The target, a YdhG-like domain-containing protein: MDKSKIQFKTIDDYIAPFPKNVRNILKELRLAIKETAPKVEETISYGIPTFDLNGRHLVHFAAYKNHIGFYPTQSGIQTFKNDLSSFKTSTGTIQFPLNKPIPFDLIKKIVKFRVKETESRKE

The starting design, a 91-residue minibinder: PTKKEVLNFLLDIFEDGGTEEYLVDQPFDFTPAELAAYLQEELRKNGIEAEITLEEENKVILDLKKDGDDFVLEIMYNPKHDEMFIRLEKQ

Backbone model:
Amino acid sequence: MDKSKIQFKTIDDYIAPFPKNVRNILKELRLAIKETAPKVEETISYGIPTFDLNGRHLVHFAAYKNHIGFYPTQSGIQTFKNDLSSFKTSTGTIQFPLNKPIPFDLIKKIVKFRVKETESRKE
Amino acid sequence: PTKKEVLNFLLDIFEDGGTEEYLVDQPFDFTPAELAAYLQEELRKNGIEAEITLEEENKVILDLKKDGDDFVLEIMYNPKHDEMFIRLEKQ
């Protein structure tokens, strides 16, 4: 059996095979990102949903068996370190357990920060 | 992060028994091939079978086996954004 799955071309294609409860969370997350950052372009990188602003990765997300992975880069995590204290984090990754409410208000704050950071760069 | 910090992250994940992922932002000073070679050697020292099954310029895949469980480790580098994504997935 080929363990290399078909590469998804769109975020819609990525979301489609998940169970209904996970699909609803992913759709809400996608909407929250696009409402907060209306100029983003959707794409797929690393096989996961990716949102680009001005040709740069703004954020990514992915769904796994027991959590959502959210990837706002290290600067996003460090800036919101205190608000993230109850979640598992690493250098560039935040894990939101699926058995707990997804903190969409916090996610929007992180995305807003990342937009401001990305727009302030002149490179 | 260092190659050793990535190793320690992976070793901690095995204790959790699930799919885990790690976005590596700058600074890092290794390629996917260098990281894969380092991890293969160090994981074997820790009793984890590790075989490189794909090696491309910007992507390496390892098949791992620990305590009868199979895992796939993907190391993906994006040169446009100078970032690396590491994903460990239990099969």

The site spanned several of the target's strands and loops. The binder's first strand lay along target residues Ser90 to Gln95 and reached across to Tyr64 and Tyr71, while its fourth and fifth strands and the loop between them faced the target's Tyr46, Ile48 and His57. All the complexes here were computer models, and all the outcomes were predictions rather than measurements. Each mutant was compared with the baseline, meaning the best design up to that point.

The first mutant had serine in place of Glu83, a fifth-strand residue that hydrogen-bonded to the target's Tyr46 and His57. It scored far below the baseline, with no reliable binding pose. Serine was probably too short to reach those partners, and it also lacked the negative charge.

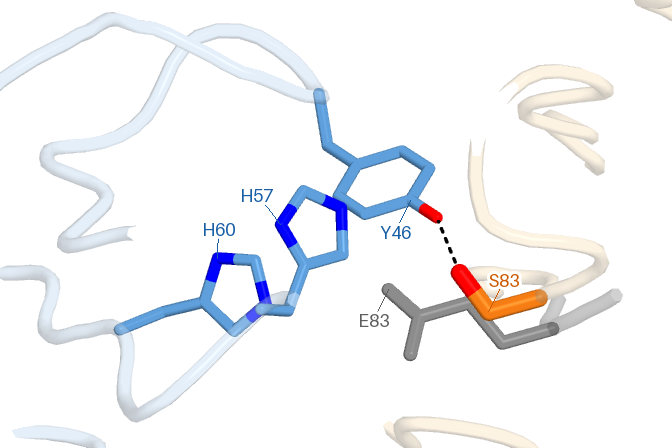
Serine (orange) in place of Glu83 (gray), with target residues Tyr46, His57 and His60 in blue. Here and below, any dashes link polar atoms that lie close in one sampled model; the description keeps to bonds found in a majority of the models.

On the first strand, threonine went in place of Leu23, which rested on the target's Tyr71 and Gly92 and made a backbone hydrogen bond to its Thr93. The swap was predicted to be very harmful, and no convincing complex emerged. A shorter, more polar side chain may have left that surface poorly covered.

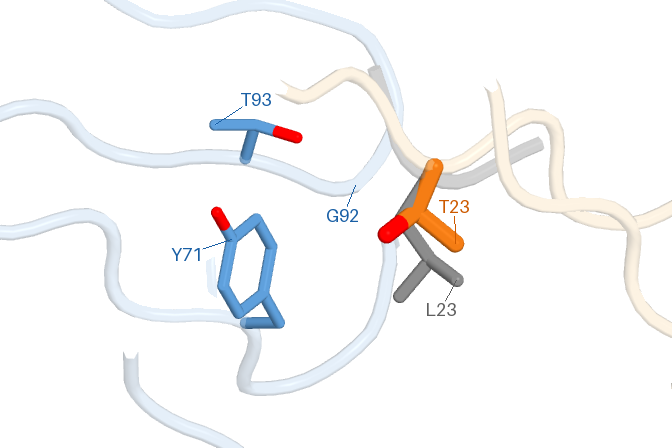
Threonine in place of Leu23, overlaid on the baseline pose beside target Tyr71, Gly92 and Thr93.

Serine in place of Lys80 altered a loop residue that only grazed the target's Gly55. This mutant underperformed badly in silico and could not be placed with confidence. So faint a contact did not explain the loss.

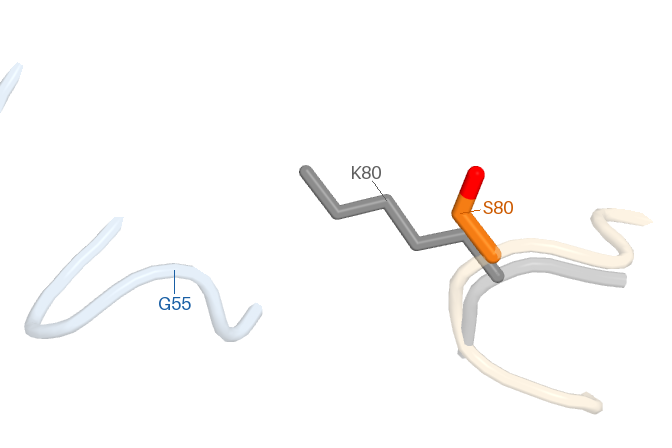
Serine in place of Lys80, near target Gly55.

Next came tyrosine in place of Phe85, whose ring reached from the fifth strand to the target's Tyr46, Ile48 and Tyr71. The modelled interface deteriorated sharply, leaving the pose uncertain. The only addition was a hydroxyl, which suggested that this hydrophobic patch had little room for an extra polar group.

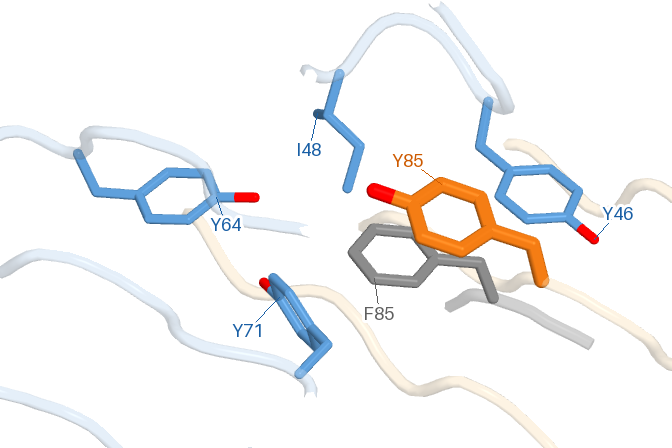
Tyrosine in place of Phe85, among target Tyr46, Ile48, Tyr64 and Tyr71.

One mutant combined tyrosine in place of Met76, lysine in place of His81 and glutamate in place of Gln91. Fourth-strand Met76 had leaned on target Tyr46, loop residue His81 on target Arg56 and His57, and terminal Gln91 had no regular partner. The set was computed to be highly unfavorable and gave no dependable pose. Lysine may have been repelled by the target's Arg56, though no single swap could be blamed.

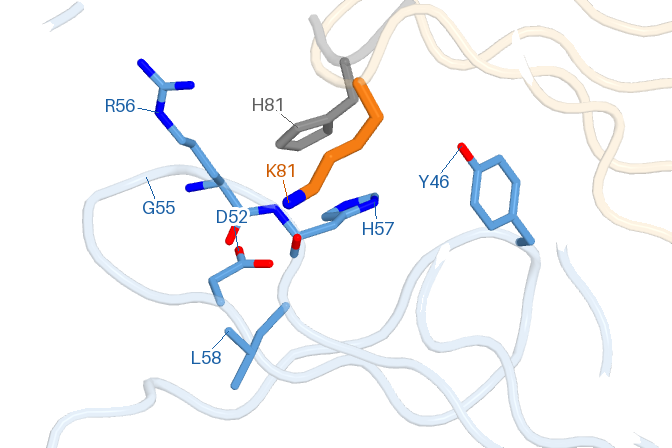
Lysine in place of His81, overlaid on the baseline pose near target Gly55, Arg56 and His57.

Tyrosine was then tried in place of Arg87, a fifth-strand residue that hydrogen-bonded to the backbone of target Tyr46 and lay against target Tyr64. It scored below the baseline, and its placement was unresolved. A rigid ring may have fitted here less easily than a flexible polar chain.

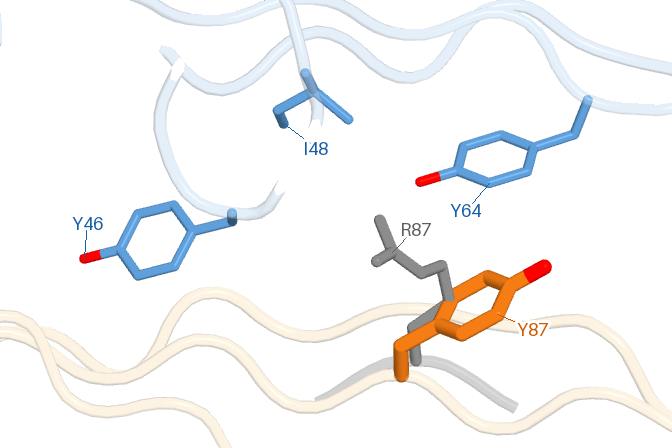
Tyrosine in place of Arg87, with target Tyr46, Ile48 and Tyr64.

Another mutant carried phenylalanine in place of Tyr22, aspartate in place of His81 and serine in place of Glu83. First-strand Tyr22 had hydrogen-bonded to target Thr91, and both of the others to target His57. The combination was predicted to be very harmful, with no trustworthy pose. Ser83 had been damaging alone and could have accounted for this, so the other swaps remained hard to judge.

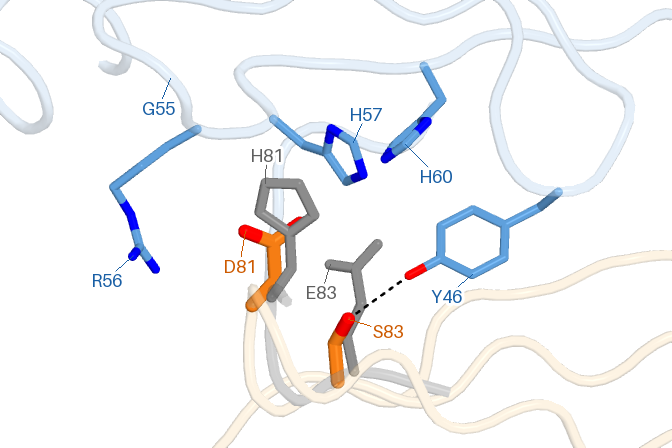
Aspartate in place of His81 and serine in place of Glu83, near target Tyr46, Arg56, His57 and His60.

On the fourth strand, aspartate went in place of Asn78, which sat against the target's Tyr46. The modelled interface improved greatly, and this mutant became the baseline. Asp78 kept that packing and hydrogen-bonded to target His57, while binder Glu83 gave up its own bond to that histidine and binder His81 gained one to the backbone of target Gly55. A carboxylate probably made a better partner for the histidine than the similarly sized amide.

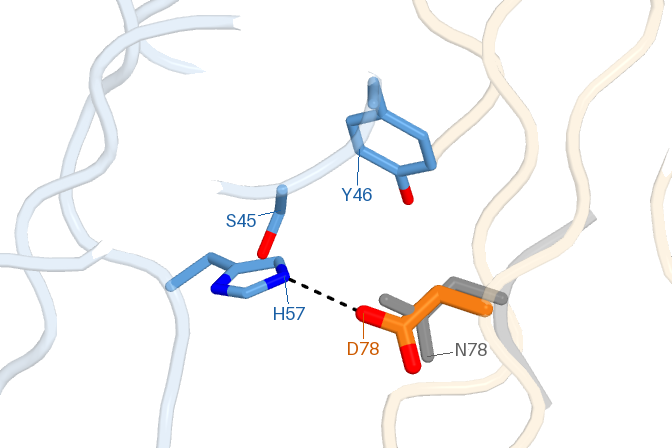
Aspartate in place of Asn78, with target Ser45, Tyr46 and His57.

Glutamine in place of Phe9 and phenylalanine in place of Ile13, both on the first helix, arrived together with isoleucine in place of Tyr22. Phe9 had brushed target Ser90, Ile13 had no consistent contact, and Tyr22 rested on target Thr91. The mutant outperformed the baseline in silico, and all three swaps were carried forward. Gln9 hydrogen-bonded to the backbone and side chain of target Thr91, Ile22 still packed there, and Phe13 had no steady partner. Satisfying the target loop's polar groups may have helped, but the swaps were not tested separately.

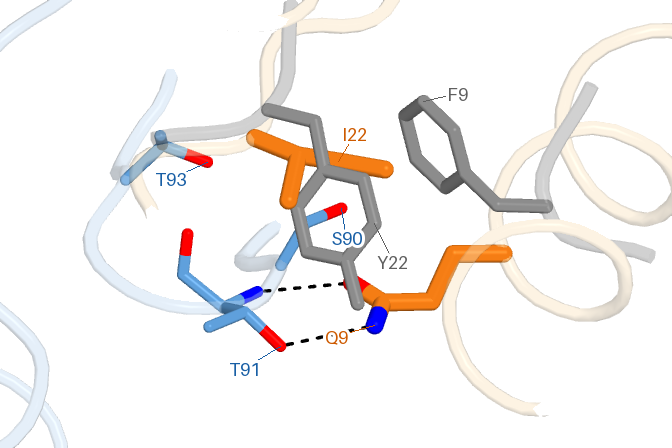
Isoleucine in place of Tyr22 and glutamine in place of Phe9, beside target Ser90, Thr91 and Thr93.

Leucine in place of Gln9, threonine in place of His81 and tyrosine in place of Phe85 changed the residues facing, respectively, the target's Thr91, its Arg56 and His57, and its patch around Ile48. Together they scored far below the baseline and yielded no credible pose. Tyr85 was a likely contributor, given its earlier result, and leucine could not have kept glutamine's side-chain hydrogen bonds.

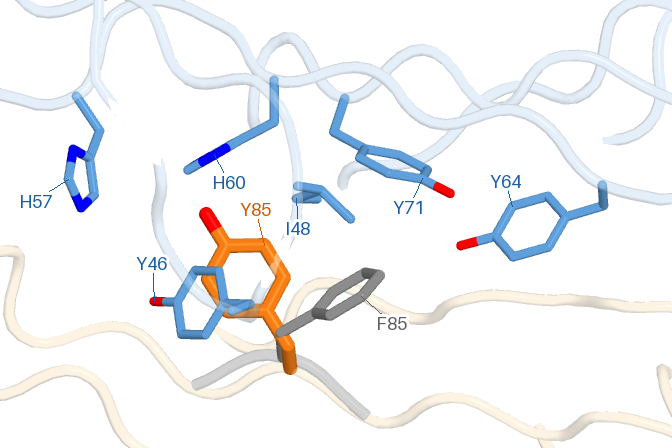
Tyrosine in place of Phe85, overlaid on the baseline pose among target Tyr46, Ile48 and Tyr71.

Isoleucine in place of Val24 enlarged a first-strand residue with no lasting target contact. The swap was predicted to be harmless but no help, so the baseline stood. Ile24 just reached target Thr91, apparently too lightly to matter.

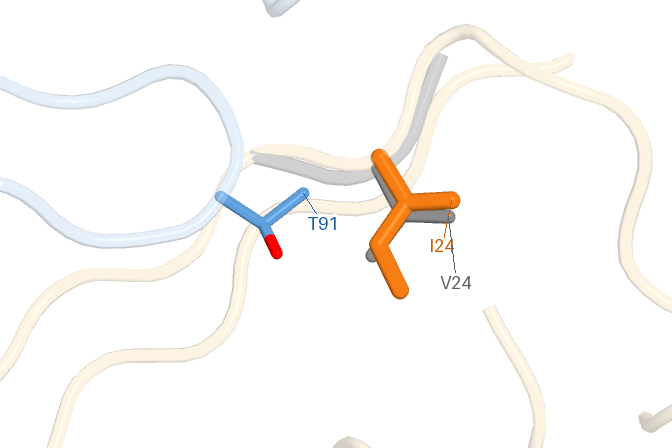
Isoleucine in place of Val24, near target Thr91.

The next mutant had isoleucine in place of Glu74, valine in place of Phe85 and glutamine in place of Arg87. Fourth-strand Glu74 had no regular partner, Phe85 covered the target's hydrophobic patch, and Arg87 now both packed against and hydrogen-bonded to target Tyr64. The modelled interface deteriorated severely. In a shifted pose, Val85 reached only target Tyr46, neither Ile74 nor Gln87 held a contact, and binder Thr19 came away from target Tyr64, His67 and Gln95. Losing the large ring was a plausible cause, though it was not isolated.

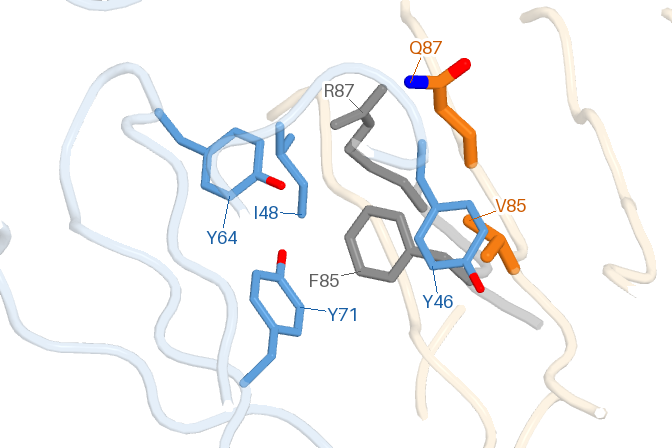
Valine in place of Phe85 and glutamine in place of Arg87, with target Tyr46, Ile48, Tyr64 and Tyr71.

Tyrosine went in place of Glu83, which in this baseline hydrogen-bonded to the target's Tyr46 and His60. The change was computed to be strongly unfavorable. The ring lay against target Tyr46, His57 and His60, but the hydrogen bonds from this position vanished and the binder moved. Packing seemed a poor substitute for the carboxylate's polar contacts.

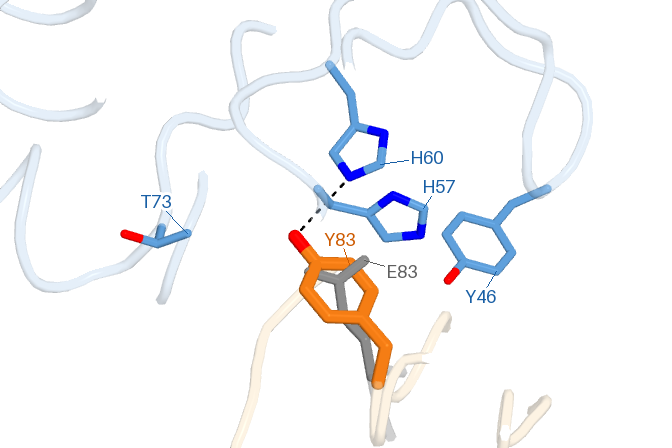
Tyrosine in place of Glu83, with target Tyr46, His57, His60 and Thr73.

Leucine in place of Glu83 offered those same target partners an aliphatic side chain. It scored far below the baseline. Leu83 only skimmed target Tyr46 and His57, and the binder's Pro1, Gln9 and Leu23 lost contacts as well. Alongside serine and tyrosine, this pointed to a need for glutamate's combination of reach, charge and hydrogen bonding.

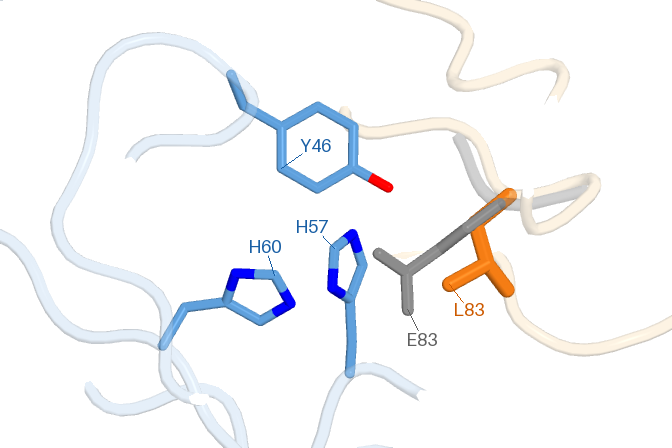
Leucine in place of Glu83, with target Tyr46, His57 and His60.

On the third strand, glutamine went in place of Lys59, which made glancing contact with the target's Lys3. The modelled interface was about as good as before, and the swap was not kept. Gln59 had no persistent partner, as might be expected at the edge of the site.

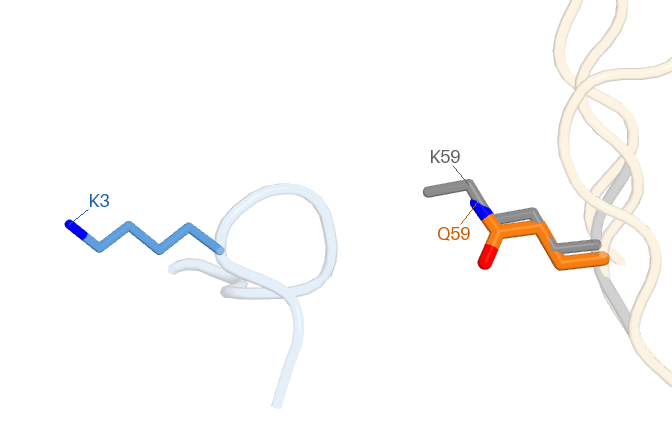
Glutamine in place of Lys59, near target Lys3.

Glutamate in place of Gln9 was combined with methionine in place of Glu21 and glutamine in place of His81. Gln9 had hydrogen-bonded to target Thr91, first-strand Glu21 to target His67, Tyr71 and Gln95, and His81 to target Gly55 and His57. This mutant underperformed in silico. The binder shifted, with Glu9 bonding to target Ser90 and Gln81 retaining much of the histidine's role, while Met21 held no steady contact. Loss of the polar network around Glu21 was a reasonable suspect, although the swaps could not be disentangled.

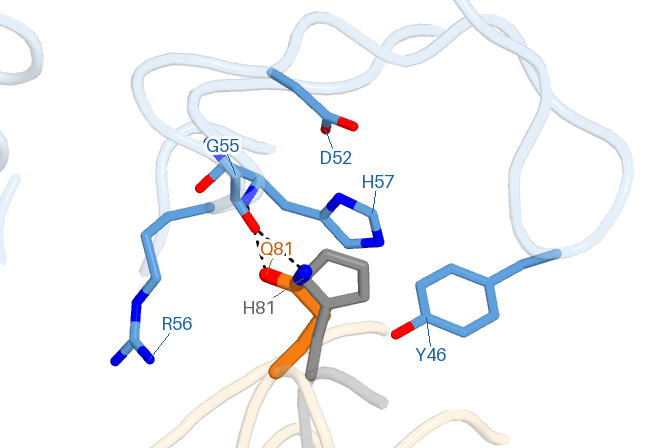
Glutamine in place of His81, near target Gly55, Arg56 and His57.

Glutamate in place of Arg87 reversed the charge of a residue that engaged target Tyr64. The mutant scored about level with the baseline, which was retained. Glu87 kept the packing and hydrogen bond to that tyrosine and formed a salt bridge with target Lys3, while binder Thr19 traded its partners for target Lys88, Thr89 and Ser90. Gains and losses may have cancelled, and a positive charge appeared unnecessary here.

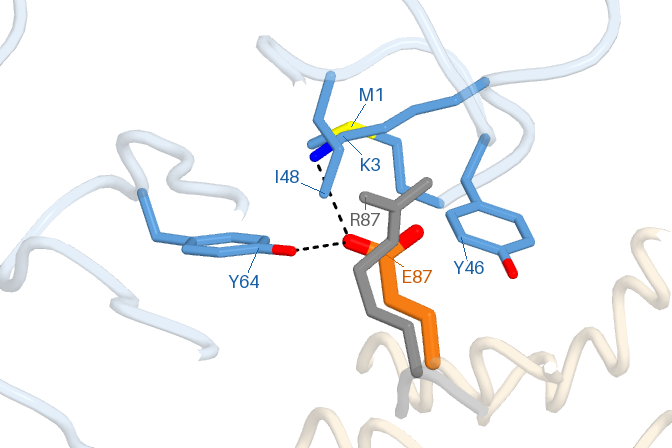
Glutamate in place of Arg87, with target Lys3, Tyr46 and Tyr64.

Glycine in place of Glu20 removed a first-strand side chain that made a salt bridge with target Lys88 and a hydrogen bond to target Ser90. The swap was predicted to be helpful and joined the baseline. Gly20 hardly met target Gln95, but binder Phe13 now rested on target Ser90 and binder Asp16 on target Lys88, while binder Glu21 stopped packing against target Thr93. Removing the side chain may have let its neighbors settle closer to the target loop.

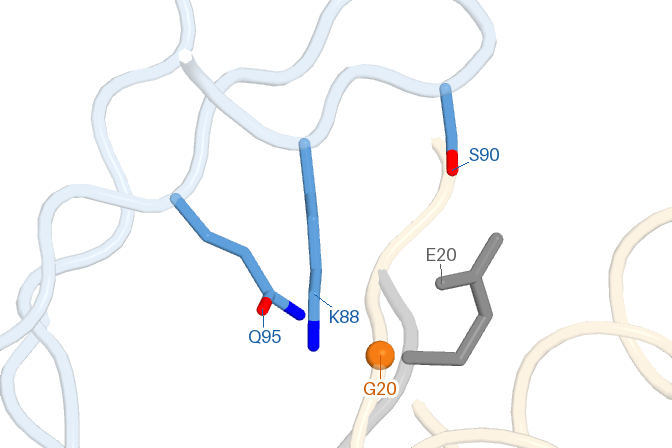
Glycine in place of Glu20, with target Lys88, Ser90 and Gln95.

That mutant was the best design overall. It differed from the start by Gln9, Phe13, Gly20, Ile22 and Asp78, scored far above it, and had a confidently predicted interface.

Its sequence: PTKKEVLNQLLDFFEDGGTGEILVDQPFDFTPAELAAYLQEELRKNGIEAEITLEEENKVILDLKKDGDDFVLEIMYDPKHDEMFIRLEKQ

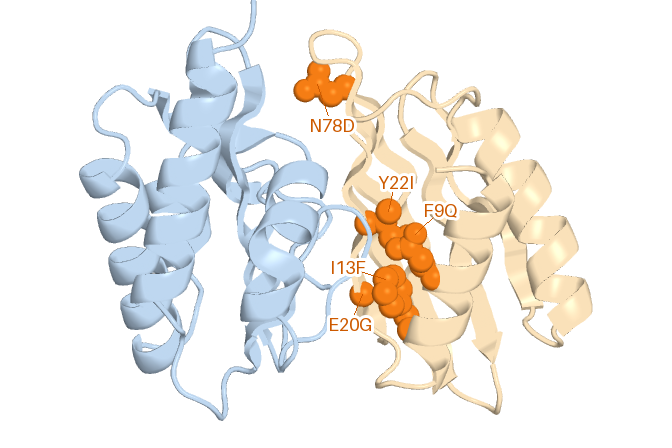
The final complex, with the target in pale blue, the binder in pale orange and the side chains that differ from the start as orange spheres.

Around the target's Tyr46, His57 and His60, the predictions favored acidic hydrogen-bond acceptors: aspartate at binder position 78 and glutamate at 83, with His81 alongside against target Arg56 and His57. Next to that polar cluster they favored hydrophobic packing, with phenylalanine at 85 on target Tyr46, Ile48 and Tyr71, and leucine at 23 by target Gly92.

Along the first strand, the preferred models kept Glu21 bonded to target His67 and Tyr71 and had glycine at 20, leaving binder Asp16 to pair with target Lys88. Binder Gln9, Phe13 and Ile22, which ended up facing target Ser90 and Thr91, were favored as a group. Position 87 accepted a flexible side chain of either charge against target Tyr64, and positions 24 and 59 tolerated the mild swaps tried.

The predictions argued against serine, leucine or tyrosine at binder position 83, tyrosine at 85 or 87, and threonine at 23. They also favored keeping Lys80 over serine, for reasons its contacts did not reveal.